Nanobody substitutions against a Nocardia ESAT-6-like protein

The site on this ESAT-6-like protein from Nocardia posed a problem of mixed chemistry. Its helices displayed a phenylalanine, histidines and a leucine among arginines and acidic side chains, so a binder had to cover nonpolar surface while accommodating charges of both signs.

Target sequence: MAEGSLQADPAALRQAATDLRGHHFRLHEALSAIRAEHENLAQLWTGPAADHASAVWEELRPRLGQHIDKISEFATSLTTTANTLTEQDDQNADTVTSTTSSLDLP

Starting nanobody (VHH): QVQLVESGGGLVRTGGSLRLSCAASGSIFRNYFVKWYRQAPGLQREWIATISDDDVTRYASSVEGRFTGSRENEETVYLYLNNLEPEDTAVYYCEVTDTRTLEAYWGQGTQVTVSS

Predicted structure:
């Protein structure tokens, strides 16, 4: 357990990153389902209203992708932060552990 | 344009295994989702697996535990088919979706035939 630490726990950051990647995945699945329904409708539905719906989808599609991509970027940032904190902890532990294990074993 | 090539299909006996691949050529998307579908004769195309750009995977209940998807690199995704049964006979397709634009691309498919 962290005792008196104000720093983020690397394990908690990695778990949050994993959770965000799961949410990103589910959002992408939902958008793919919507795209598939628009494609089905485009095969069956024609006329000015259908043209308008298609135009709306084509304008929204890249904007939705860009917003969802930011969730993946955030998850990556959390992973990077966790790795940085782990490296700092390992360097501190290596000073103590390296003195014990590498010099005295043989 | 992105071009997709599926490969790895073939004839295999019940209980056998195959590895399918989906290779993208042309402009390589750093962030794409790969979906696998299959279509048996006279049936609608069935979704079977998704591999995200972060290697998160999800499977249809009909194949979960037997099929495994993995990303080899930014250009190639594999789908491992294990414990194949005659009901798995189908043409297998991959679809890739650019996560930023949501534009999707499909391949031409690879035939998997499972004999008893």
């Amino acid at each position: 357990m962290a005792e008196g630490s104000l720093q983020a726990d690397p394990a908690a950051l990695r778990q949050a990153a994993t959770d965000l990647r799961g949410h990103h995945f589910r959002l992408h699945e939902a958008l793919s389902a919507i795209r598939a329904e628009h494609e089905n409708l485009a095969q069956l539905w024609t006329g000015p209203a259908a043209d308008h719906a298609s135009a709306v989808w084509e304008e929204l599609r890249p904007r939705l992708g860009q917003h969802i991509d930011k969730i993946s970027e955030f998850a990556t940032s959390l992973t990077t932060t966790a790795n940085t904190l782990t490296e700092q902890d390992d360097q501190n532990a290596d000073t103590v552990t390296s003195t014990t294990s590498s010099l005295d074993l043989p | 344009q992105v071009q997709l090539v599926e490969s790895g299909g073939g004839l295999v006996r019940t209980g056998g295994s195959l590895r399918l691949s989906c290779a993208a050529s042309g402009s390589i998307f750093r962030n794409y989702f790969v979906k696998w579908y299959r279509q048996a004769p006279g049936l609608q195309r069935e979704w079977i697996a998704t591999i995200s750009d972060d290697d998160v995977t999800r499977y249809a209940s009909s194949v979960e535990g037997r099929f495994t998807g993995s990303r080899e690199n930014e250009e190639t995704v594999y789908l491992y088919l294990n414990n194949l049964e005659p009901e798995d006979t189908a043409v297998y397709y991959c679809e890739v979706t650019d996560t930023r634009t949501l534009e999707a691309y499909w391949g031409q498919g690879t035939q998997v035939t499972v004999s008893s």

Every structure and effect described here came from computer prediction, and none was measured. Residues are numbered sequentially along each chain, without an antibody numbering scheme. Each step applied substitutions to the parent, meaning the best binder up to that point.

Step 1. In CDR2, aspartate 53 to asparagine was paired with aspartate 54 to valine. Asp53 had sat near the like charge of target Asp69, while Asp54 had formed a salt bridge with target Arg21. The variant was predicted to bring no gain and no loss, and the parent stayed. Asn53 only grazed target His24, Val54 lay against target Arg21 and His24, and binder Thr99 gained a hydrogen bond to target Asp69. Relief of repulsion may have offset the lost salt bridge.

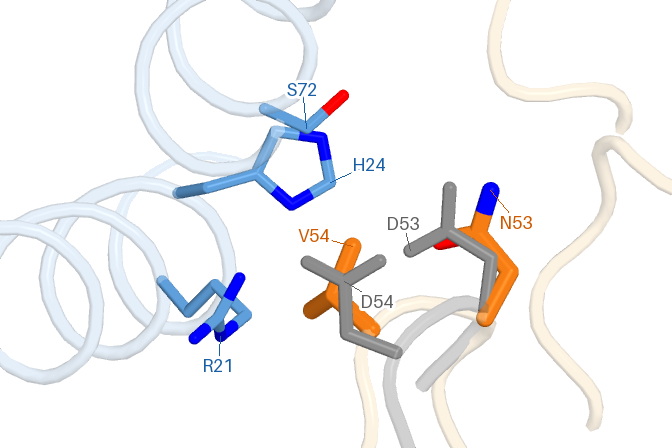
Aspartate 53 to asparagine and aspartate 54 to valine near target Arg21, His24 and Ser72, with old side chains gray, new ones orange and target residues blue. In every panel, a dashed line is a polar contact in that particular model; the text goes by what most predictions agree on, which may be fewer bonds.

Step 2. The substitutions were arginine 58 to lysine in CDR2 and arginine 100 to aspartate in CDR3. Arg58 had touched target Phe25 and paired with target Glu29; Arg100 had rested on target Asp69, with a backbone hydrogen bond to target Gln66. Predicted binding came out level with the parent, which was retained. Lys58 preserved the Phe25 contact and salt bridge, whereas Asp100 lost the backbone bond and approached Asp69's like charge. New contacts, binder Val56 with target Arg21 and binder Thr99 with Asp69, perhaps compensated.

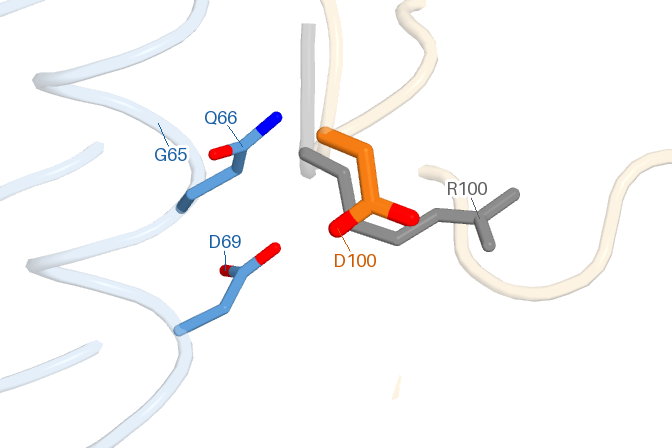
Arginine 100 to aspartate, with target Gly65, Gln66 and Asp69.

Step 3. Phenylalanine 33 to valine in CDR1 came with threonine 101 to valine in CDR3. Phe33 had nestled against target His24, Phe25 and His28, and Thr101 had made a backbone hydrogen bond to target Arg61. With both, the complex was expected to be less stable, and the variant was discarded. It could not be placed reliably on the target. Valine was plausibly too short to span those rings, although either substitution could have been responsible.

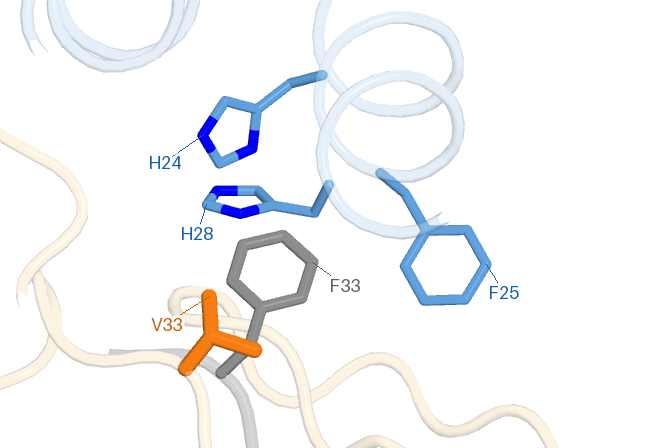
Phenylalanine 33 to valine, with target His24, Phe25 and His28.

Step 4. Aspartate 54 to tyrosine and arginine 58 to proline replaced the partners of target Arg21 and Glu29, respectively. This variant was dropped, with binding predicted to be worse. Its position on the target was uncertain. Both salt bridges were forfeited, and proline may also have distorted the binder's backbone.

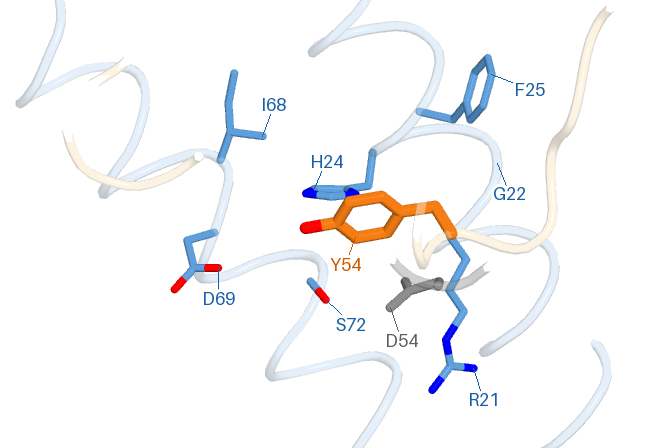
Aspartate 54 to tyrosine, laid onto the parent's pose near target Arg21, His24 and Phe25.

Step 5. Phenylalanine 33 to tyrosine altered the ring touching target His24, Phe25 and His28, and aspartate 53 to threonine removed the charge near target Asp69. The computed result was a loss relative to the parent, which stayed. No dependable binding geometry emerged, so contacts offered no explanation. Burying tyrosine's hydroxyl may have been costly, or branched threonine may have disturbed CDR2.

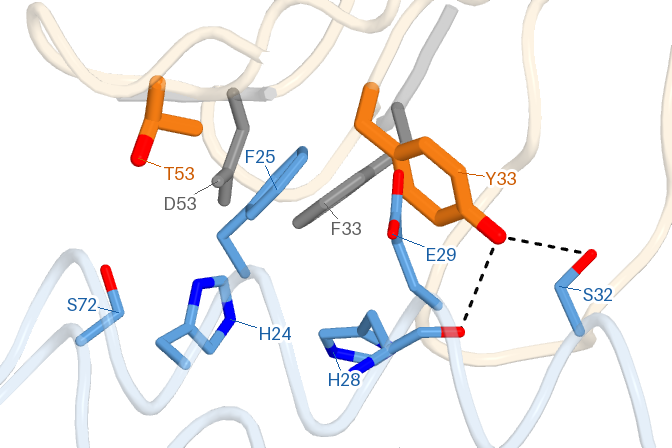
Phenylalanine 33 to tyrosine and aspartate 53 to threonine, with target His24, Phe25, His28 and Ser72.

Step 6. Glutamate 95 to tryptophan and threonine 101 to arginine both fell in CDR3. Glu95 had formed a salt bridge with target Arg35, and Thr101 a backbone bond with target Arg61. The modelled complex became less stable, and neither substitution was kept. The arrangement of the chains was unresolved. Removing an acid and adding a base probably suited this arginine-bearing part of the target poorly.

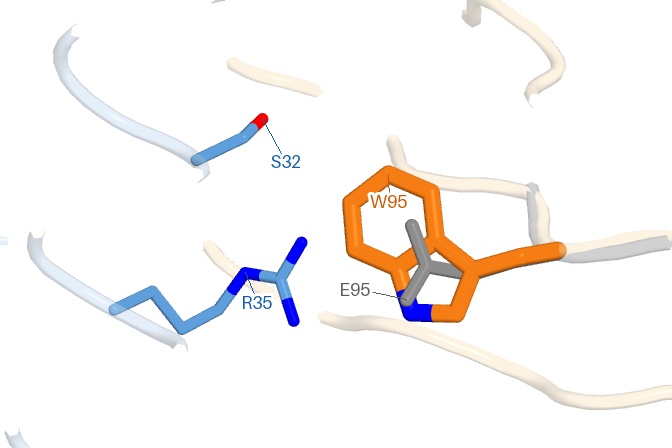
Glutamate 95 to tryptophan, laid onto the parent's pose beside target Ser32 and Arg35.

Step 7. Phenylalanine 33 to tryptophan was combined with valine 56 to leucine in CDR2. Both old residues had touched target Phe25, and Phe33 also target His24 and His28. The variant neither gained nor lost in predicted binding, leaving the parent in place. Trp33 met the same rings, and Leu56 reached target Arg21 as well as Phe25. There was apparently room for these larger, mainly nonpolar side chains, without net benefit.

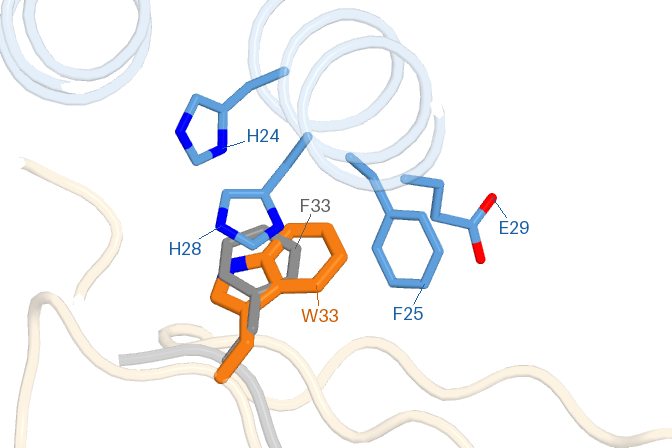
Phenylalanine 33 to tryptophan, with target His24, Phe25, His28 and Glu29.

Step 8. Arginine 58 to glycine removed the side chain touching target Phe25 and Glu29, while threonine 97 to lysine changed a CDR3 residue lying against target His28. Predicted binding fell below the parent's, and the pair was set aside. The binder had no well-defined placement. Glycine could not replace arginine's contacts, and lysine may have been repelled by target Arg35.

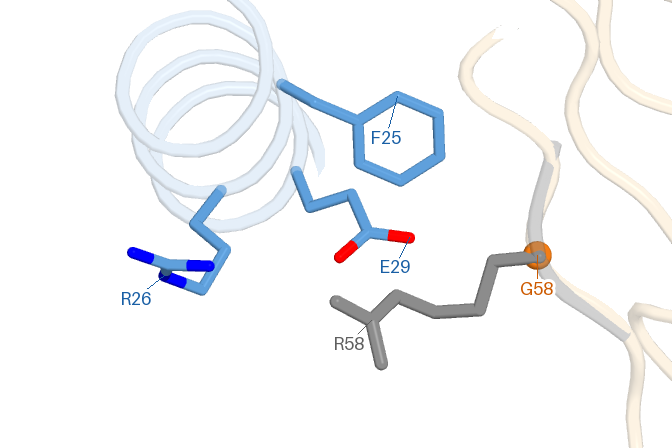
Arginine 58 to glycine, laid onto the parent's pose near target Phe25, Arg26 and Glu29.

Step 9. Arginine 58 to isoleucine and glutamate 95 to tryptophan put hydrophobic residues in place of the partners of target Glu29 and Arg35. The complex was expected to lose stability, so the parent stood. Its structure again remained uncertain. Leaving those target charges unpaired was a likely cost, though neither substitution was tested alone.

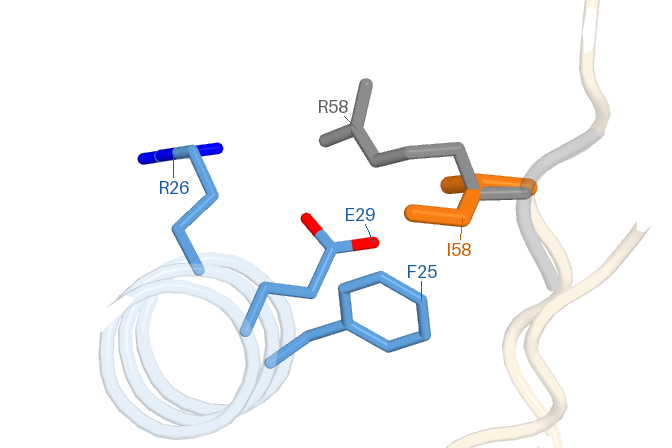
Arginine 58 to isoleucine, laid onto the parent's pose near target Phe25, Arg26 and Glu29.

Step 10. Arginine 58 to lysine, at target Phe25 and Glu29, was joined by leucine 102 to isoleucine in CDR3. Leu102 had sat among target His28, Leu31, Arg61 and Gly65. The variant was predicted to bind better and became the parent. Lys58 maintained arginine's partners. Ile102 exchanged His28 for target Arg35, adding a backbone hydrogen bond to it, while binder Lys35 lost its bond to target Ser32. Isoleucine's branching may have seated the loop better, but its contribution was not isolated.

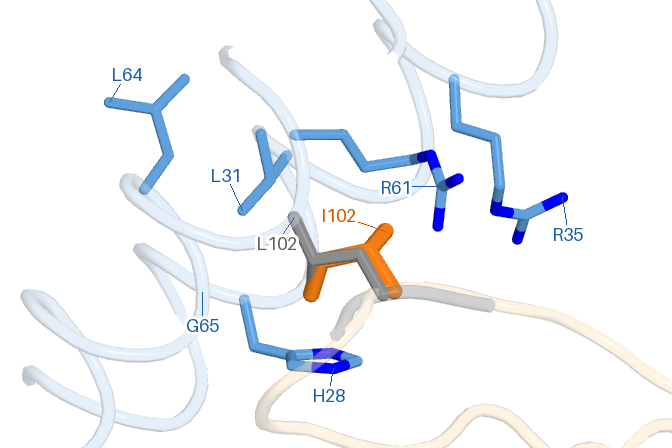
Leucine 102 to isoleucine, with target His28, Leu31, Arg35, Arg61 and Gly65.

Step 11. Valine 56 to isoleucine accompanied isoleucine 102 to lysine. In this parent Val56 touched target Arg21 and Phe25, and Ile102 touched target Leu31, Arg35, Arg61 and Gly65. The predicted result was a large loss, and both were rejected. No trustworthy complex was obtained. A positive charge beside leucine and between arginines seemed a likelier cause than the modest enlargement at 56.

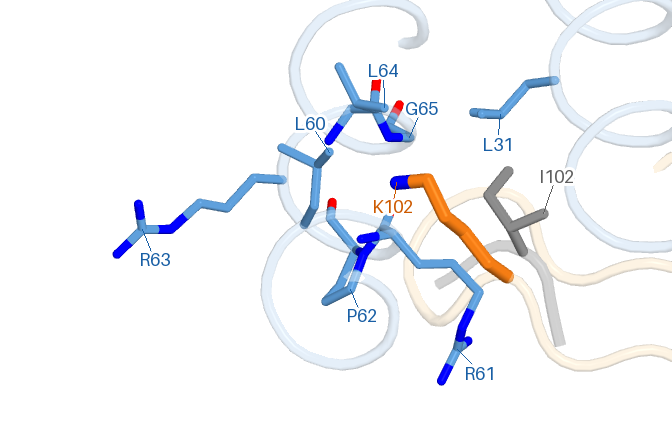
Isoleucine 102 to lysine, laid onto the parent's pose near target Leu31, Arg61 and Gly65.

Step 12. Threonine 97 to glutamate, made alone, replaced a side chain resting on target His28. The complex was computed to be more stable, and Glu97 was carried forward. It hydrogen-bonded to target His28 and Ser32 and formed a salt bridge with target Arg35, and binder Lys35 regained its Ser32 bond. The longer, acidic side chain apparently gained enough from these partners to outweigh the nearby like charge of target Glu29.

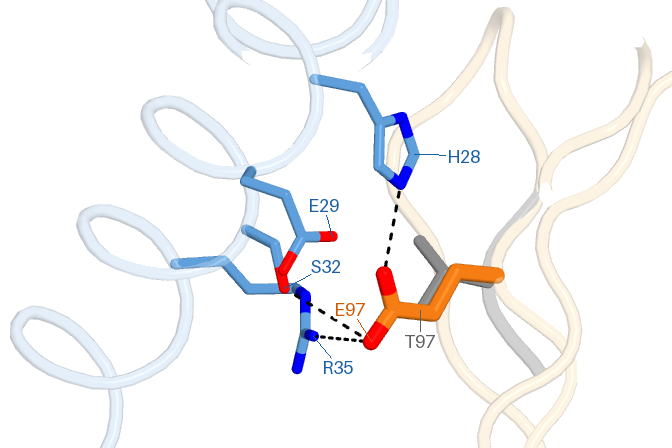
Threonine 97 to glutamate, with target His28, Glu29, Ser32 and Arg35.

Step 13. Serine 52 to tryptophan in CDR2 came with isoleucine 102 to tryptophan. Ser52 had abutted target Phe25, and Ile102 had occupied the patch around target Leu31 and Gly65. The variant was dropped, its predicted binding being far worse. It found no convincing position, perhaps because one or both indole rings crowded the interface.

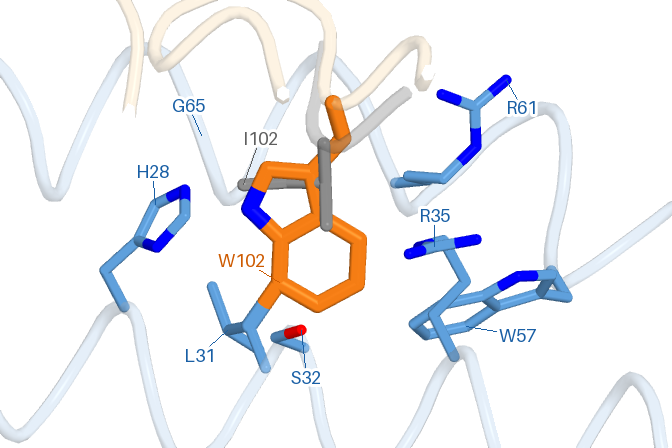
Isoleucine 102 to tryptophan, with target His28, Leu31, Arg35, Arg61 and Gly65.

Step 14. Valine 56 to leucine was paired with arginine 100 to lysine. Val56 had contacted target Arg21 and Phe25; Arg100 had touched target Asp69 and bonded through its backbone to target Gln66. Predicted binding showed a gain, making this the parent. Both new residues kept those partners, and binder Asp54 lost a hydrogen bond it had acquired to target Ser72. The contacts did not explain the improvement.

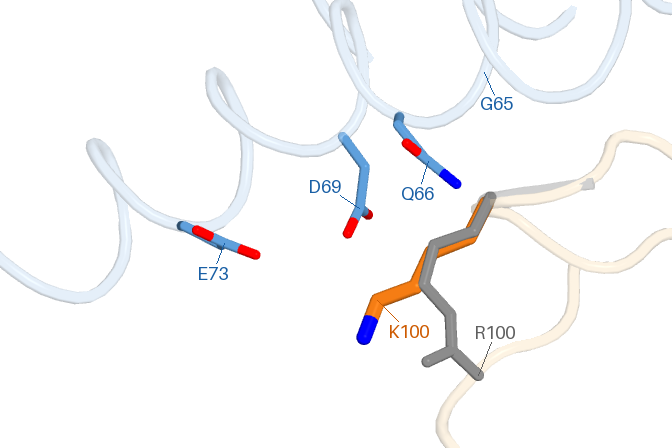
Arginine 100 to lysine, with target Gly65, Gln66, Asp69 and Glu73.

Step 15. Serine 52 to aspartate was a single substitution at the contact with target Phe25. The complex was predicted to be less stable, so serine stayed. Asp52 still touched Phe25, but binder Leu56 lost contact with target Arg21. A carboxylate against an aromatic ring probably gave up water without gaining a charged partner.

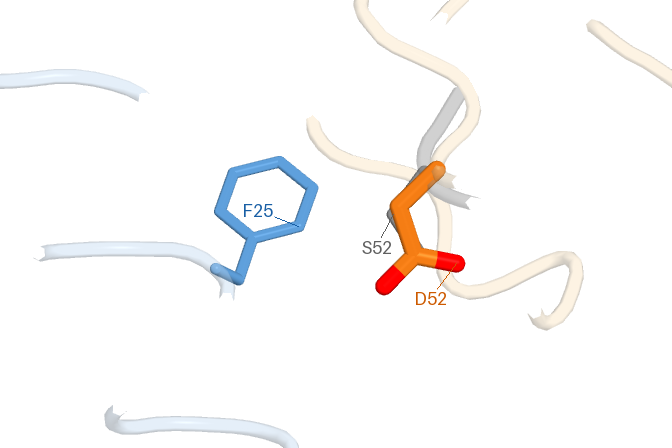
Serine 52 to aspartate, beside target Phe25.

Step 16. Phenylalanine 33 to leucine and serine 52 to proline changed neighbors of target Phe25, with Phe33 also having touched target His24 and His28. The variant was predicted to bind far worse and was discarded. Its placement was unreliable. Leucine may have matched the rings poorly, or proline may have reshaped CDR2.

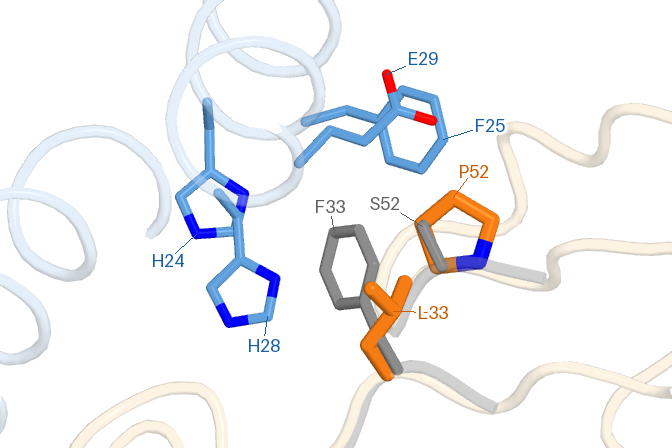
Phenylalanine 33 to leucine and serine 52 to proline, with target His24, Phe25, His28 and Glu29.

Step 17. Aspartate 53 to asparagine came with aspartate 54 to alanine. Asp53 had been near target Asp69, and Asp54 had paired with target Arg21. The computed result was a gain over the parent, and both were kept. Asn53 hydrogen-bonded to target Ser72, and Ala54 touched Arg21 without a salt bridge. Replacing repulsion with a hydrogen bond plausibly helped. The similar pair in step 1 had been neutral, so alanine or the changed parent may also have mattered.

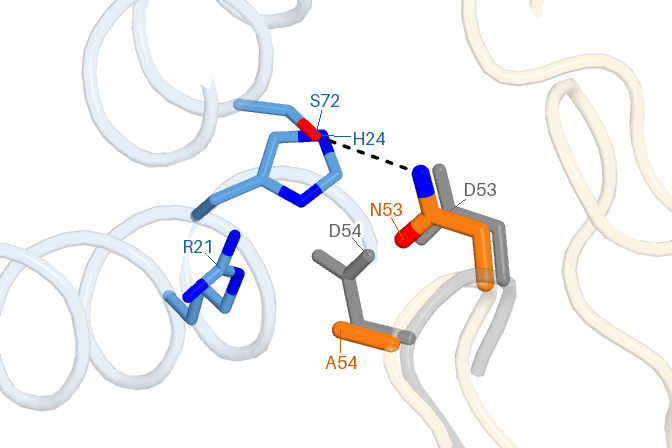
Aspartate 53 to asparagine and aspartate 54 to alanine, with target Arg21, His24 and Ser72.

The best design overall came from step 17 and carried Asn53, Ala54, Leu56, Lys58, Glu97, Lys100 and Ile102. It was predicted to bind far better than the starting nanobody, with a confidently modelled interface.

Final sequence: QVQLVESGGGLVRTGGSLRLSCAASGSIFRNYFVKWYRQAPGLQREWIATISNADLTKYASSVEGRFTGSRENEETVYLYLNNLEPEDTAVYYCEVEDTKTIEAYWGQGTQVTVSS

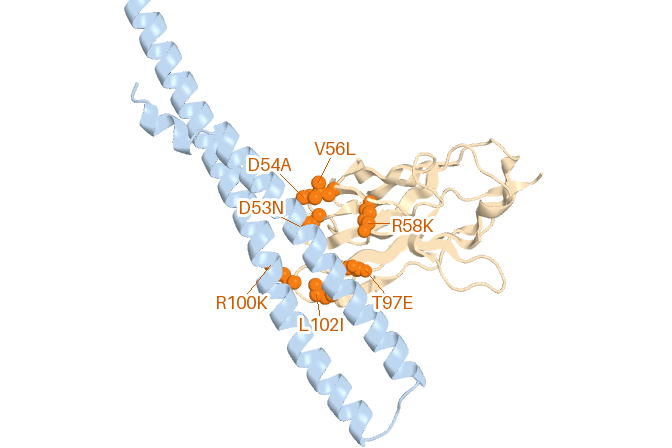
The final complex, with the target pale blue, the binder pale orange and side chains differing from the start as orange spheres.

Against target His24, Phe25 and His28, the predictions favored phenylalanine at binder position 33, with tryptophan tolerated in one pairing. Target Phe25 was further covered by binder Thr50, a small uncharged Ser52, an aliphatic Leu56 and Lys58. Only lysine or arginine at 58 appeared in well-placed complexes, although binder Lys35 supplied the final salt bridge to target Glu29.

Around target Arg35, the predictions favored acids at binder positions 95 and 97, with Glu97 the only gain traced to a single substitution. Position 102 suited a medium-sized aliphatic residue against target Leu31 and Gly65. The CDR3 backbone at 100 to 102 bonded to target Gln66, Arg61 and Arg35, while binder Glu103 paired with Arg61. Near target Asp69, the best design had neutral Asn53, hydrogen-bonding Thr99 and basic Lys100, and a salt bridge from position 54 to target Arg21 appeared dispensable.

The clearest thing to avoid was aspartate at binder position 52. On the weaker evidence of paired substitutions, the predictions also disfavored valine, leucine or tyrosine at 33, tryptophan or proline at 52, uncharged residues at 58, tryptophan at 95, lysine at 97, and lysine or tryptophan at 102.